A threonine on a helical face of the target sits among small and aliphatic side chains, offering a binder both a methyl group to pack against and polar atoms for hydrogen bonds. The target is kinesin light chain from Triparma laevis f. longispina, possibly a single domain of it, and the binder is a nanobody. All structures and outcomes described here are predicted by a model, and none has been measured.

Target sequence: MGKTHPDTLATVESLAIAYKAQKDYEKAEELYERALEGYEAQFGKDHEDTKRCAKNFKLCLKVSGNSERLAALISSYPGLVD

Starting nanobody: QVQLVESGGRLVQTGGSLRLSCAASGDTFSIYLMGWFRQAPGKEREFVAAILWRNGSTYYADSVAGRFTISRDNAKNTVALQMNSLKPEDTAIYYCAALVRISADTYAMYWGQGTQVTVSS

Predicted structure:
């Protein structure tokens, strides 16, 4: 993968959405992880973009059934219960 | 519904350049992302490049970074892939793809029929 420049994080997240739409959950989760890690590093966990990415990642993990990672994400972002 | 038509695939020599084009038509106002994927014989389809529609931000697979450039024509819902320094490993069918926003949380992926790129020694 290329460098996670701030401008590219939105594109990486969008590619994750594309893989989710194709039901390639393994690749989608990999890209969401990378995007979220980049948003956290660049903007911190409280930033609107970071929270949006975490919400989208949660939706993917619910559909894929990756319960362990989902629990960890919610623990890290308690506002995502809904 | 969105229809995608690729063009520009052909035979080129190693080290050469080639430009692919993809025109989107139909219900194009909700395009969120466009990009290129490729599939070589005996391999899975793999990501090549993508461009985010709202701001033009790009992302590339490591194998093509620095050699390929994705661009778009804002007025025409057309994307292009400029491929430089081509290698035999770039030989594949190249597919244009569009991610379209259907509703607030729902997206659909549309594909072209593909265009063959063959890079010879």
């Amino acid at each position: 993968m290329g460098k996670t420049h701030p401008d590219t994080l939105a594109t990486v997240e969008s590619l994750a959405i594309a893989y989710k739409a194709q039901k390639d959950y393994e690749k989608a989760e990999e890209l969401y992880e990378r995007a979220l890690e980049g948003y956290e590093a660049q903007f911190g966990k409280d930033h609107e973009d970071t929270k949006r990415c975490a919400k989208n990642f949660k939706l993917c993990l619910k559909v894929s059934g990756n319960s362990e990672r989902l629990a960890a994400l919610i623990s890290s972002y308690p506002g995502l219960v809904d | 519904q969105v229809q995608l038509v690729e063009s520009g695939g052909r035979l080129v020599q190693t080290g050469g350049s080639l430009r692919l084009s993809c025109a989107a038509s139909g219900d194009t106002f909700s395009i969120y992302l466009m990009g290129w994927f490729r599939q070589a014989p005996g391999k899975e389809r793999e990501f090549v490049a993508a461009i985010l529609w709202r701001n033009g931000s790009t992302y590339y697979a490591d194998s093509v970074a620095g050699r390929f450039t994705i661009s778009r024509d804002n007025a025409k819902n057309t994307v292009a892939l400029q491929m430089n320094s081509l290698k035999p490993e770039d030989t594949a069918i190249y597919y244009c793809a569009a991610l379209v926003r259907i509703s607030a949380d729902t997206y659909a992926m549309y594909w072209g029929q593909g265009t063959q790129v063959t890079v010879s020694s």

Numbering runs sequentially along each chain, without an antibody numbering scheme, and residues belong to the binder unless marked as the target's. The threonine is target T11, in a site that runs mainly from target D7 to Q22. The three binding loops, CDR1 to CDR3, all reach this site, while framework residues F37, F47 and W111 rest on target Y19, L15 and Q22, respectively. Each design is built from, and compared with, the best one so far, called the reference.

## Design 1: positions 33, 52 and 99

The replacements are L33->Y in CDR1, L52->D in CDR2 and L99->G in CDR3. These leucines touch target S14, target A10, and target I17 and A18, respectively. The design underperforms in silico, and the starting nanobody remains the reference. The model cannot place the variant reliably, so its contacts are unknown. Added bulk, a charge beside a methyl group and a deleted side chain could each disturb the packing.

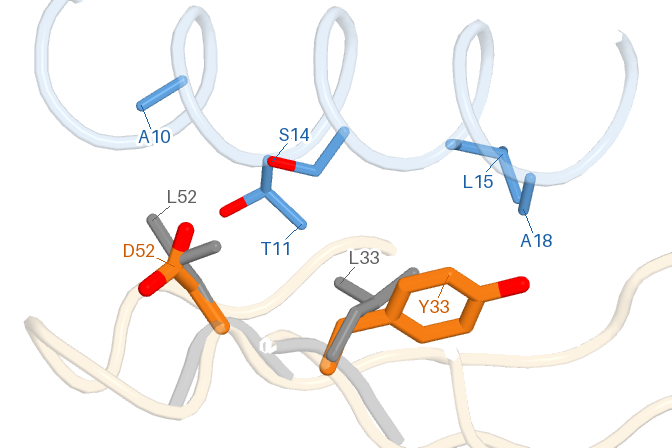
L33->Y and L52->D laid onto the reference pose near target A10, T11 and S14, with old side chains gray, new ones orange and target residues blue. Each close-up shows one of several predicted models, with close polar atoms joined by dashes; a bond that most other predictions lack is treated as absent in the text.

## Design 2: positions 58, 59 and 99

This design combines T58->Y and Y59->M in CDR2 with L99->N. T58 grazes target T8 and T11, Y59 lies across target T11, V12 and L15, and L99 covers target I17 and A18. By the score, the result is far inferior, and no dependable pose emerges. Losing a broad ring and putting a polar amide against nonpolar groups are both plausible costs.

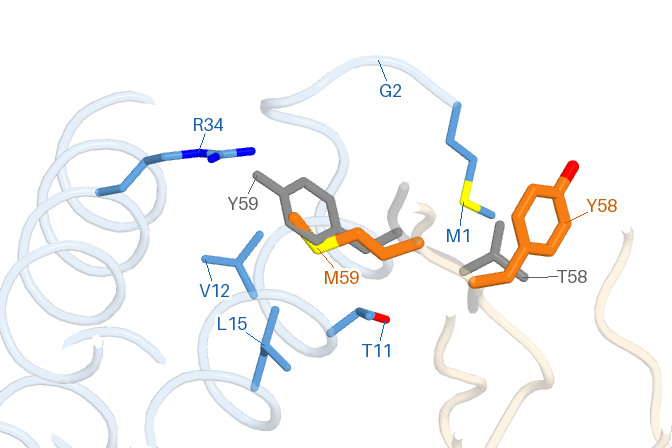
Y59->M and T58->Y near target T11, V12 and L15.

## Design 3: positions 32, 33 and 59

Y32->N and L33->H change the CDR1 residues that meet target S14, while Y59->W enlarges the ring on target T11, V12 and L15. The variant underperforms heavily in silico, with an uncertain binding mode. Tryptophan may be too large for the tyrosine's place, although the more polar CDR1 could equally be responsible.

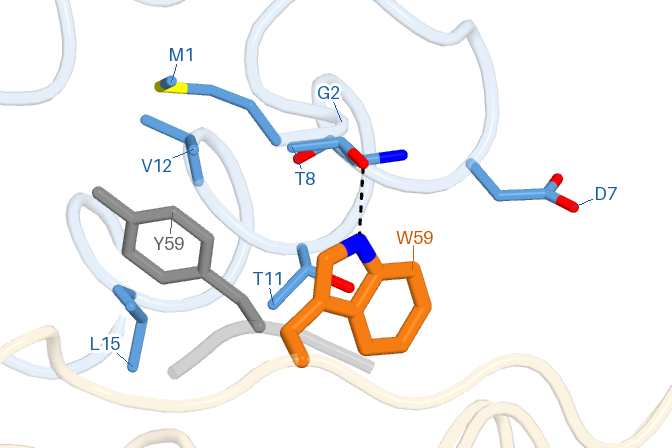
Y59->W beside target T11, V12 and L15.

## Design 4: positions 52 and 59

Both replacements lie in CDR2: L52->Y at the contact with target A10, and Y59->N over target T11, V12 and L15. The pair is far inferior by the score and cannot be positioned with confidence. A ring gained at 52 apparently does not make up for one lost at 59, where asparagine offers little nonpolar surface.

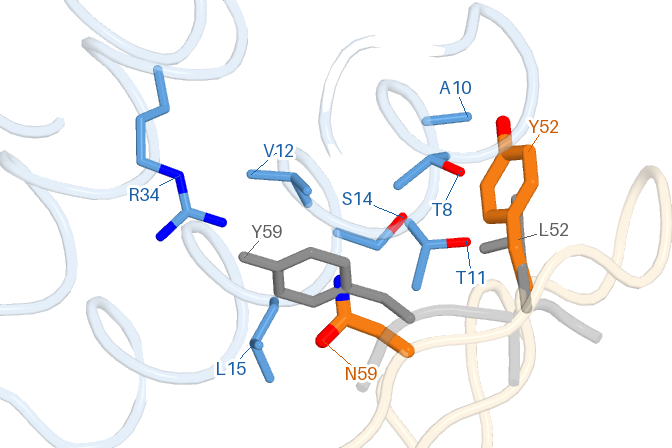
Y59->N and L52->Y near target A10, T11, V12 and L15.

## Design 5: positions 33, 57 and 99

Here L33->E, S57->A and L99->F come together. L33 touches target S14, the backbone of S57 in CDR2 hydrogen-bonds to target T11, and L99 rests on target I17 and A18. In silico the design underperforms by a wide margin, and its pose is unresolved. Alanine can still make a backbone bond, so suspicion falls more on the charge at 33 or the rigid ring at 99.

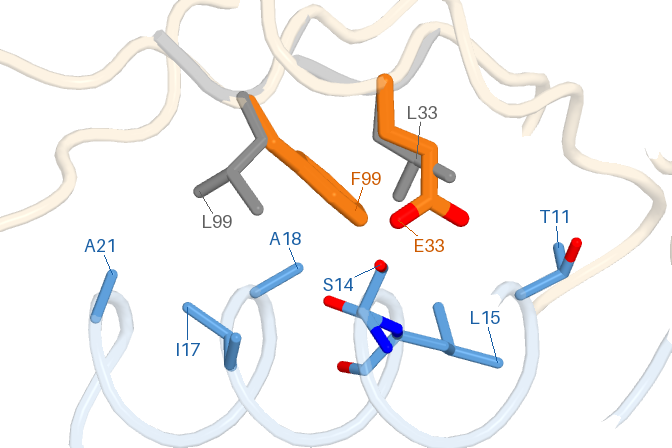
L33->E and L99->F overlaid on the reference pose near target S14, I17 and A18.

## Design 6: positions 55, 108 and 109

N55->G in CDR2 and A108->E in CDR3 alter residues with no lasting target contact, while M109->Q alters one that lies against target A18 and Q22. The score marks this design as far inferior, and the model settles on no pose. Glutamine is similar to methionine in length but polar, which may suit the alanine's methyl group poorly.

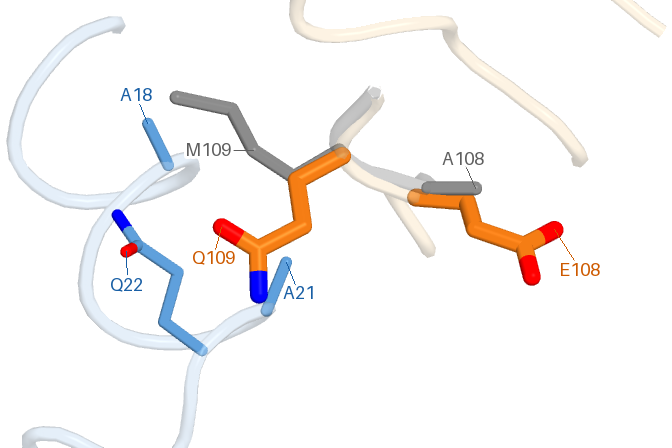
M109->Q and A108->E on the reference pose, near target A18, A21 and Q22.

## Design 7: positions 33 and 107

L33->K puts a positive charge where leucine meets target S14, and Y107->H shrinks a CDR3 ring that leans on target I17. The combination underperforms severely in silico and yields no trustworthy complex. Lysine may be hard to keep hydrated against the helix, but this pair alone cannot separate the two effects.

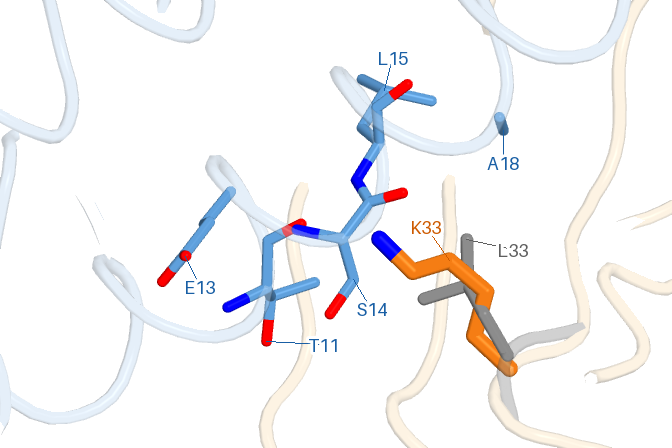
L33->K overlaid on the reference pose near target T11, S14 and L15.

## Design 8: positions 33 and 59

L33->G removes the side chain touching target S14, and Y59->S removes the ring spanning target T11, V12 and L15. The design is far inferior by the score, with no reliable placement. Both replacements strip away packing surface, probably leaving too little to hold this stretch of helix.

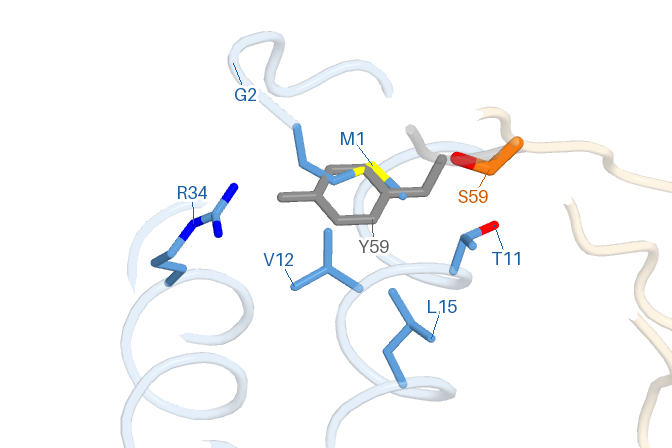
Y59->S near target T11, V12 and L15.

## Design 9: positions 29 and 57

F29->S changes a CDR1 residue with no steady target contact, and S57->G changes the one whose backbone bonds to target T11. This design outperforms the reference in silico and takes its place, carrying both replacements forward.

G57 keeps the backbone bond, and S29 makes no steady contact either. N55 now packs against and hydrogen-bonds to target D7, while W111 loses its packing on target Q22. Glycine allows backbone angles that other residues resist, so it may let CDR2 settle closer, though F29->S could also contribute.

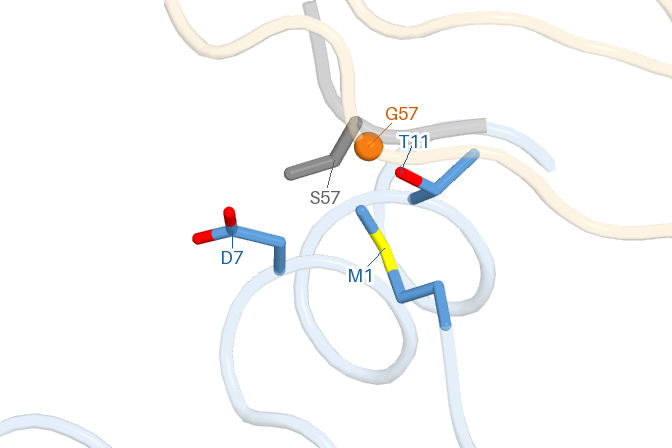
S57->G near target D7 and T11.

## Design 10: positions 56, 57 and 99

G56->H and G57->H add side chains to CDR2, where G56 brushes target M1 and G57 bonds to target T11. L99->F accompanies them at target I17 and A18. The variant underperforms greatly in silico and lacks a credible pose. The histidines may strain or crowd the loop, and phenylalanine may fit poorly in the leucine's space.

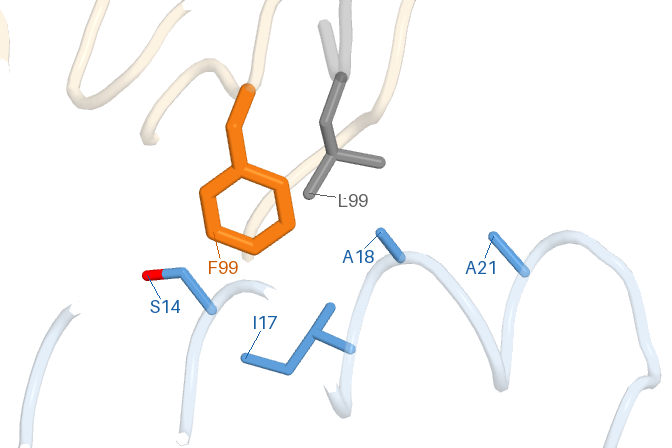
L99->F near target S14, I17, A18 and A21.

## Design 11: positions 32, 107 and 109

The replacements are Y32->E, Y107->H and M109->L. In the reference, Y32 touches target S14, Y107 touches target I17, and M109 touches target A18 and Q22. The design is superior by the score and becomes the reference, with all three retained.

E32 has no steady target contact, whereas H107 and L109 keep their predecessors' partners. Leucine is nonpolar like methionine but less flexible, which may suit this spot, although no single replacement can be credited. The tyrosines at 32 and 107 appear dispensable, which points to L33->K as the likelier problem in design 7.

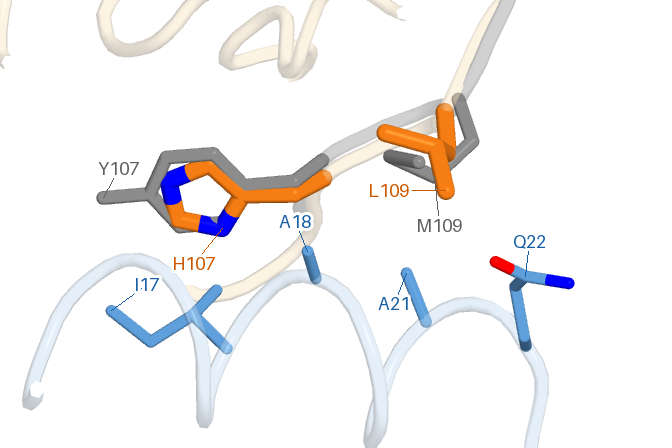
M109->L and Y107->H beside target I17, A18 and Q22.

## Design 12: positions 56, 58 and 109

This design carries G56->L, T58->S and L109->T. G56 now has no regular target contact, the T58 backbone bonds to target T8, and L109 packs against target A18 and Q22. The result is far inferior by the score, and its pose is uncertain. Threonine at 109 is shorter and more polar than leucine or methionine, and the CDR2 changes may also reshape that loop.

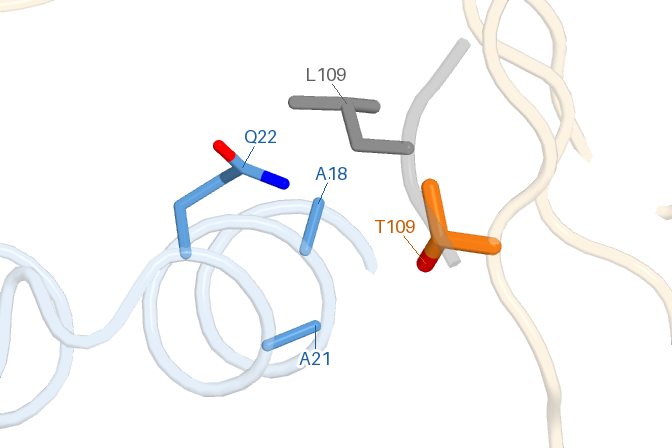
L109->T near target A18, A21 and Q22.

## Design 13: positions 54, 56 and 99

R54->I removes a CDR2 positive charge that lies close to another on target R52. With it come G56->F, at a position without steady contact, and L99->Y, over target I17 and A18. In silico the design underperforms badly, giving no dependable complex. Any relief from charge repulsion seems to be outweighed, perhaps by the two bulky rings.

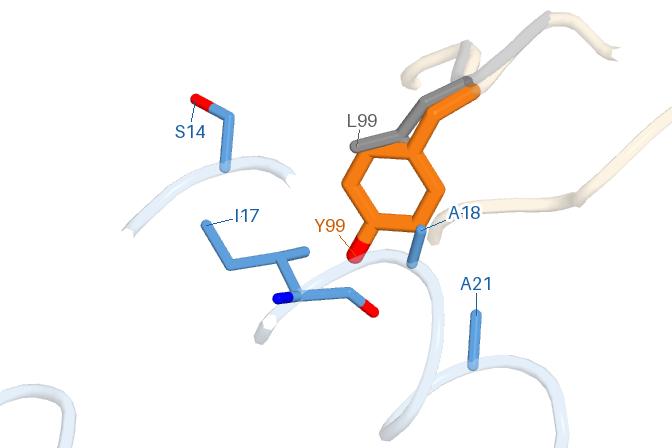
L99->Y laid onto the reference pose near target I17, A18 and A21.

## Design 14: positions 56, 99 and 107

G56->V adds a branched side chain where there is no steady contact. L99->M and H107->M change the residues on target I17, with L99 also touching target A18. By the score the design is far inferior, and the model cannot place it firmly. Methionine preserves nonpolar character, so shape may matter in CDR3, or position 56 may need glycine's backbone freedom.

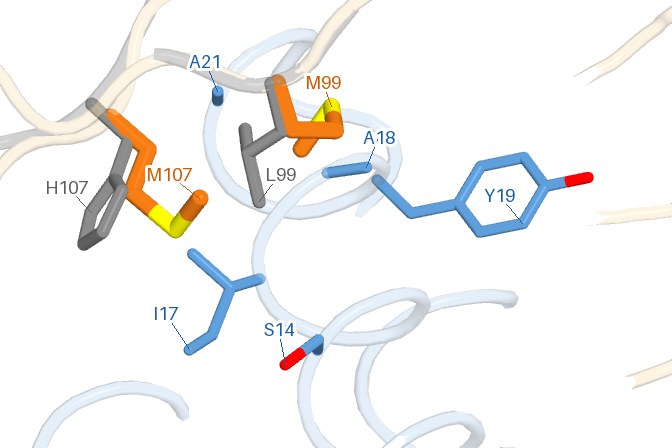
L99->M and H107->M overlaid on the reference pose near target I17 and A18.

## Design 15: positions 33, 55 and 57

The replacements are L33->V, N55->F and G57->P. L33 now touches target S14 and L15, N55 packs against and bonds to target D7, and the G57 backbone bonds to target T11. The variant underperforms by a large margin in silico, with no clear binding mode. Proline restricts the backbone and lacks an amide hydrogen, valine has less reach than leucine, and phenylalanine is a poor partner for aspartate; any of these could matter.

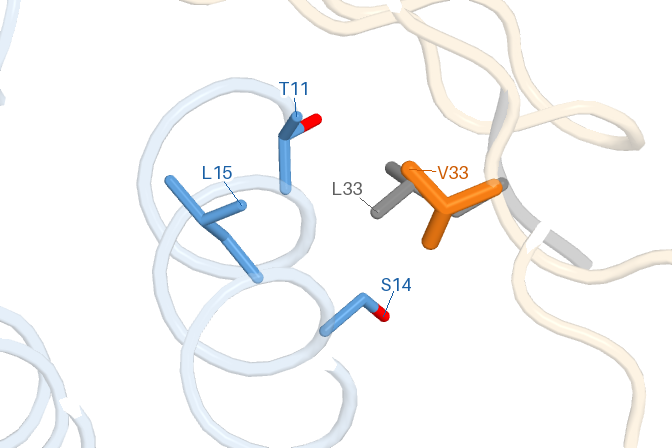
L33->V on the reference pose near target T11, S14 and L15.

## Design 16: positions 52, 55 and 59

L52->V, N55->S and Y59->W all fall in CDR2. L52 touches target A10 and T11, N55 bonds to target D7, and Y59 adds a hydrogen bond with target R34 to its packing on target T11, V12 and L15. The score rates the design far inferior, and no reliable pose results. Tryptophan lacks tyrosine's hydroxyl and has a different outline, while valine may fall short of the helix.

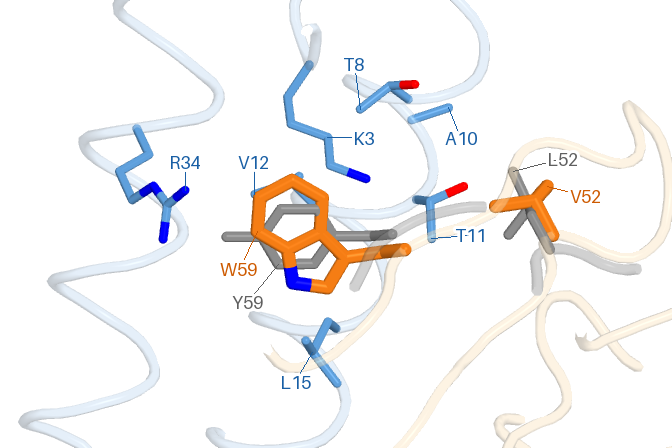
Y59->W and L52->V near target A10, T11, L15 and R34.

## Design 17: positions 55, 102 and 106

N55->G removes the side chain that meets target D7, while I102->L and T106->N change CDR3 residues with no steady target contact. The design outperforms the reference in silico and succeeds it, keeping all three replacements.

None of the new residues touches the target consistently. Elsewhere, the T58 backbone gains a hydrogen bond to target T11, and W111 gains one to target Q22. The nanobody may be seated a little differently, but the contacts do not show which replacement helps. Since N55->G also appears in design 6, that earlier result more likely reflects position 108 or 109.

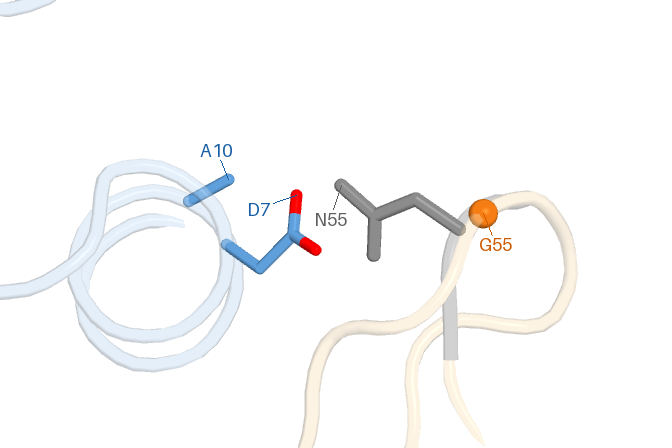
N55->G near target D7 and A10.

## Design 18: positions 58, 99 and 105

T58->G changes a residue whose backbone bonds to target T11, and L99->F changes the contact with target I17 and A18. D105->S alters a CDR3 residue that only skims target K20 and L59. The design is far inferior by the score, without a convincing pose. L99->F has now accompanied three different sets of replacements with the same result, suggesting that the ring fits poorly, though it is never tested alone.

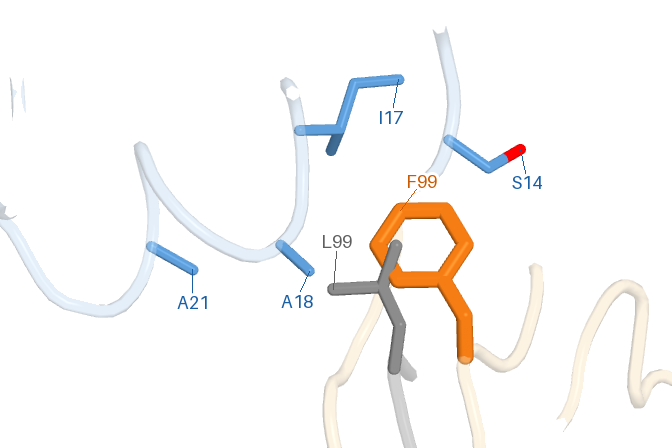
L99->F beside target S14, I17, A18 and A21.

## What the predictions favor

Design 17 is the best overall. It is far superior to the starting nanobody by the score, and its interface is predicted with confidence. It carries F29->S, Y32->E, N55->G, S57->G, Y107->H, M109->L, I102->L and T106->N.

Final nanobody: QVQLVESGGRLVQTGGSLRLSCAASGDTSSIELMGWFRQAPGKEREFVAAILWRGGGTYYADSVAGRFTISRDNAKNTVALQMNSLKPEDTAIYYCAALVRLSADNHALYWGQGTQVTVSS

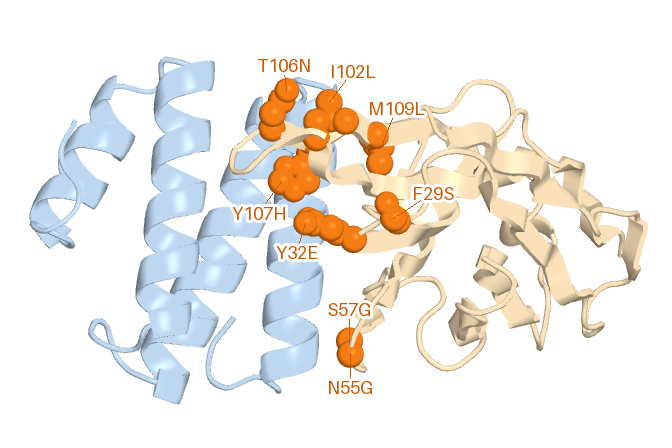
The final complex, with the target pale blue, the binder pale orange and side chains that differ from the start shown as orange spheres.

The predictions favor close, mostly nonpolar packing along the target helix. Leucine is preferred at 33 against target S14, at 52 against target A10 and T11, and at 99 against target I17 and A18. Tyrosine at 59 covers target T11, V12 and L15 and bonds to target R34. Every design that changes one of these four positions underperforms, although always with other replacements present.

Around target T11, the models favor backbone hydrogen bonds from G57 and T58, in a loop with glycine at 55 through 57. Farther along, position 109 suits a nonpolar side chain such as leucine against target A18 and Q22, and histidine at 107 suffices for target I17. Framework residues F37, F47 and W111, never varied here, complete the interface at target Y19, L15 and Q22.

The changes to avoid, by these predictions, are charges, rings or smaller side chains at 33, 52 and 99, loss of the tyrosine at 59, larger residues at 56 and 57, and polar ones at 109.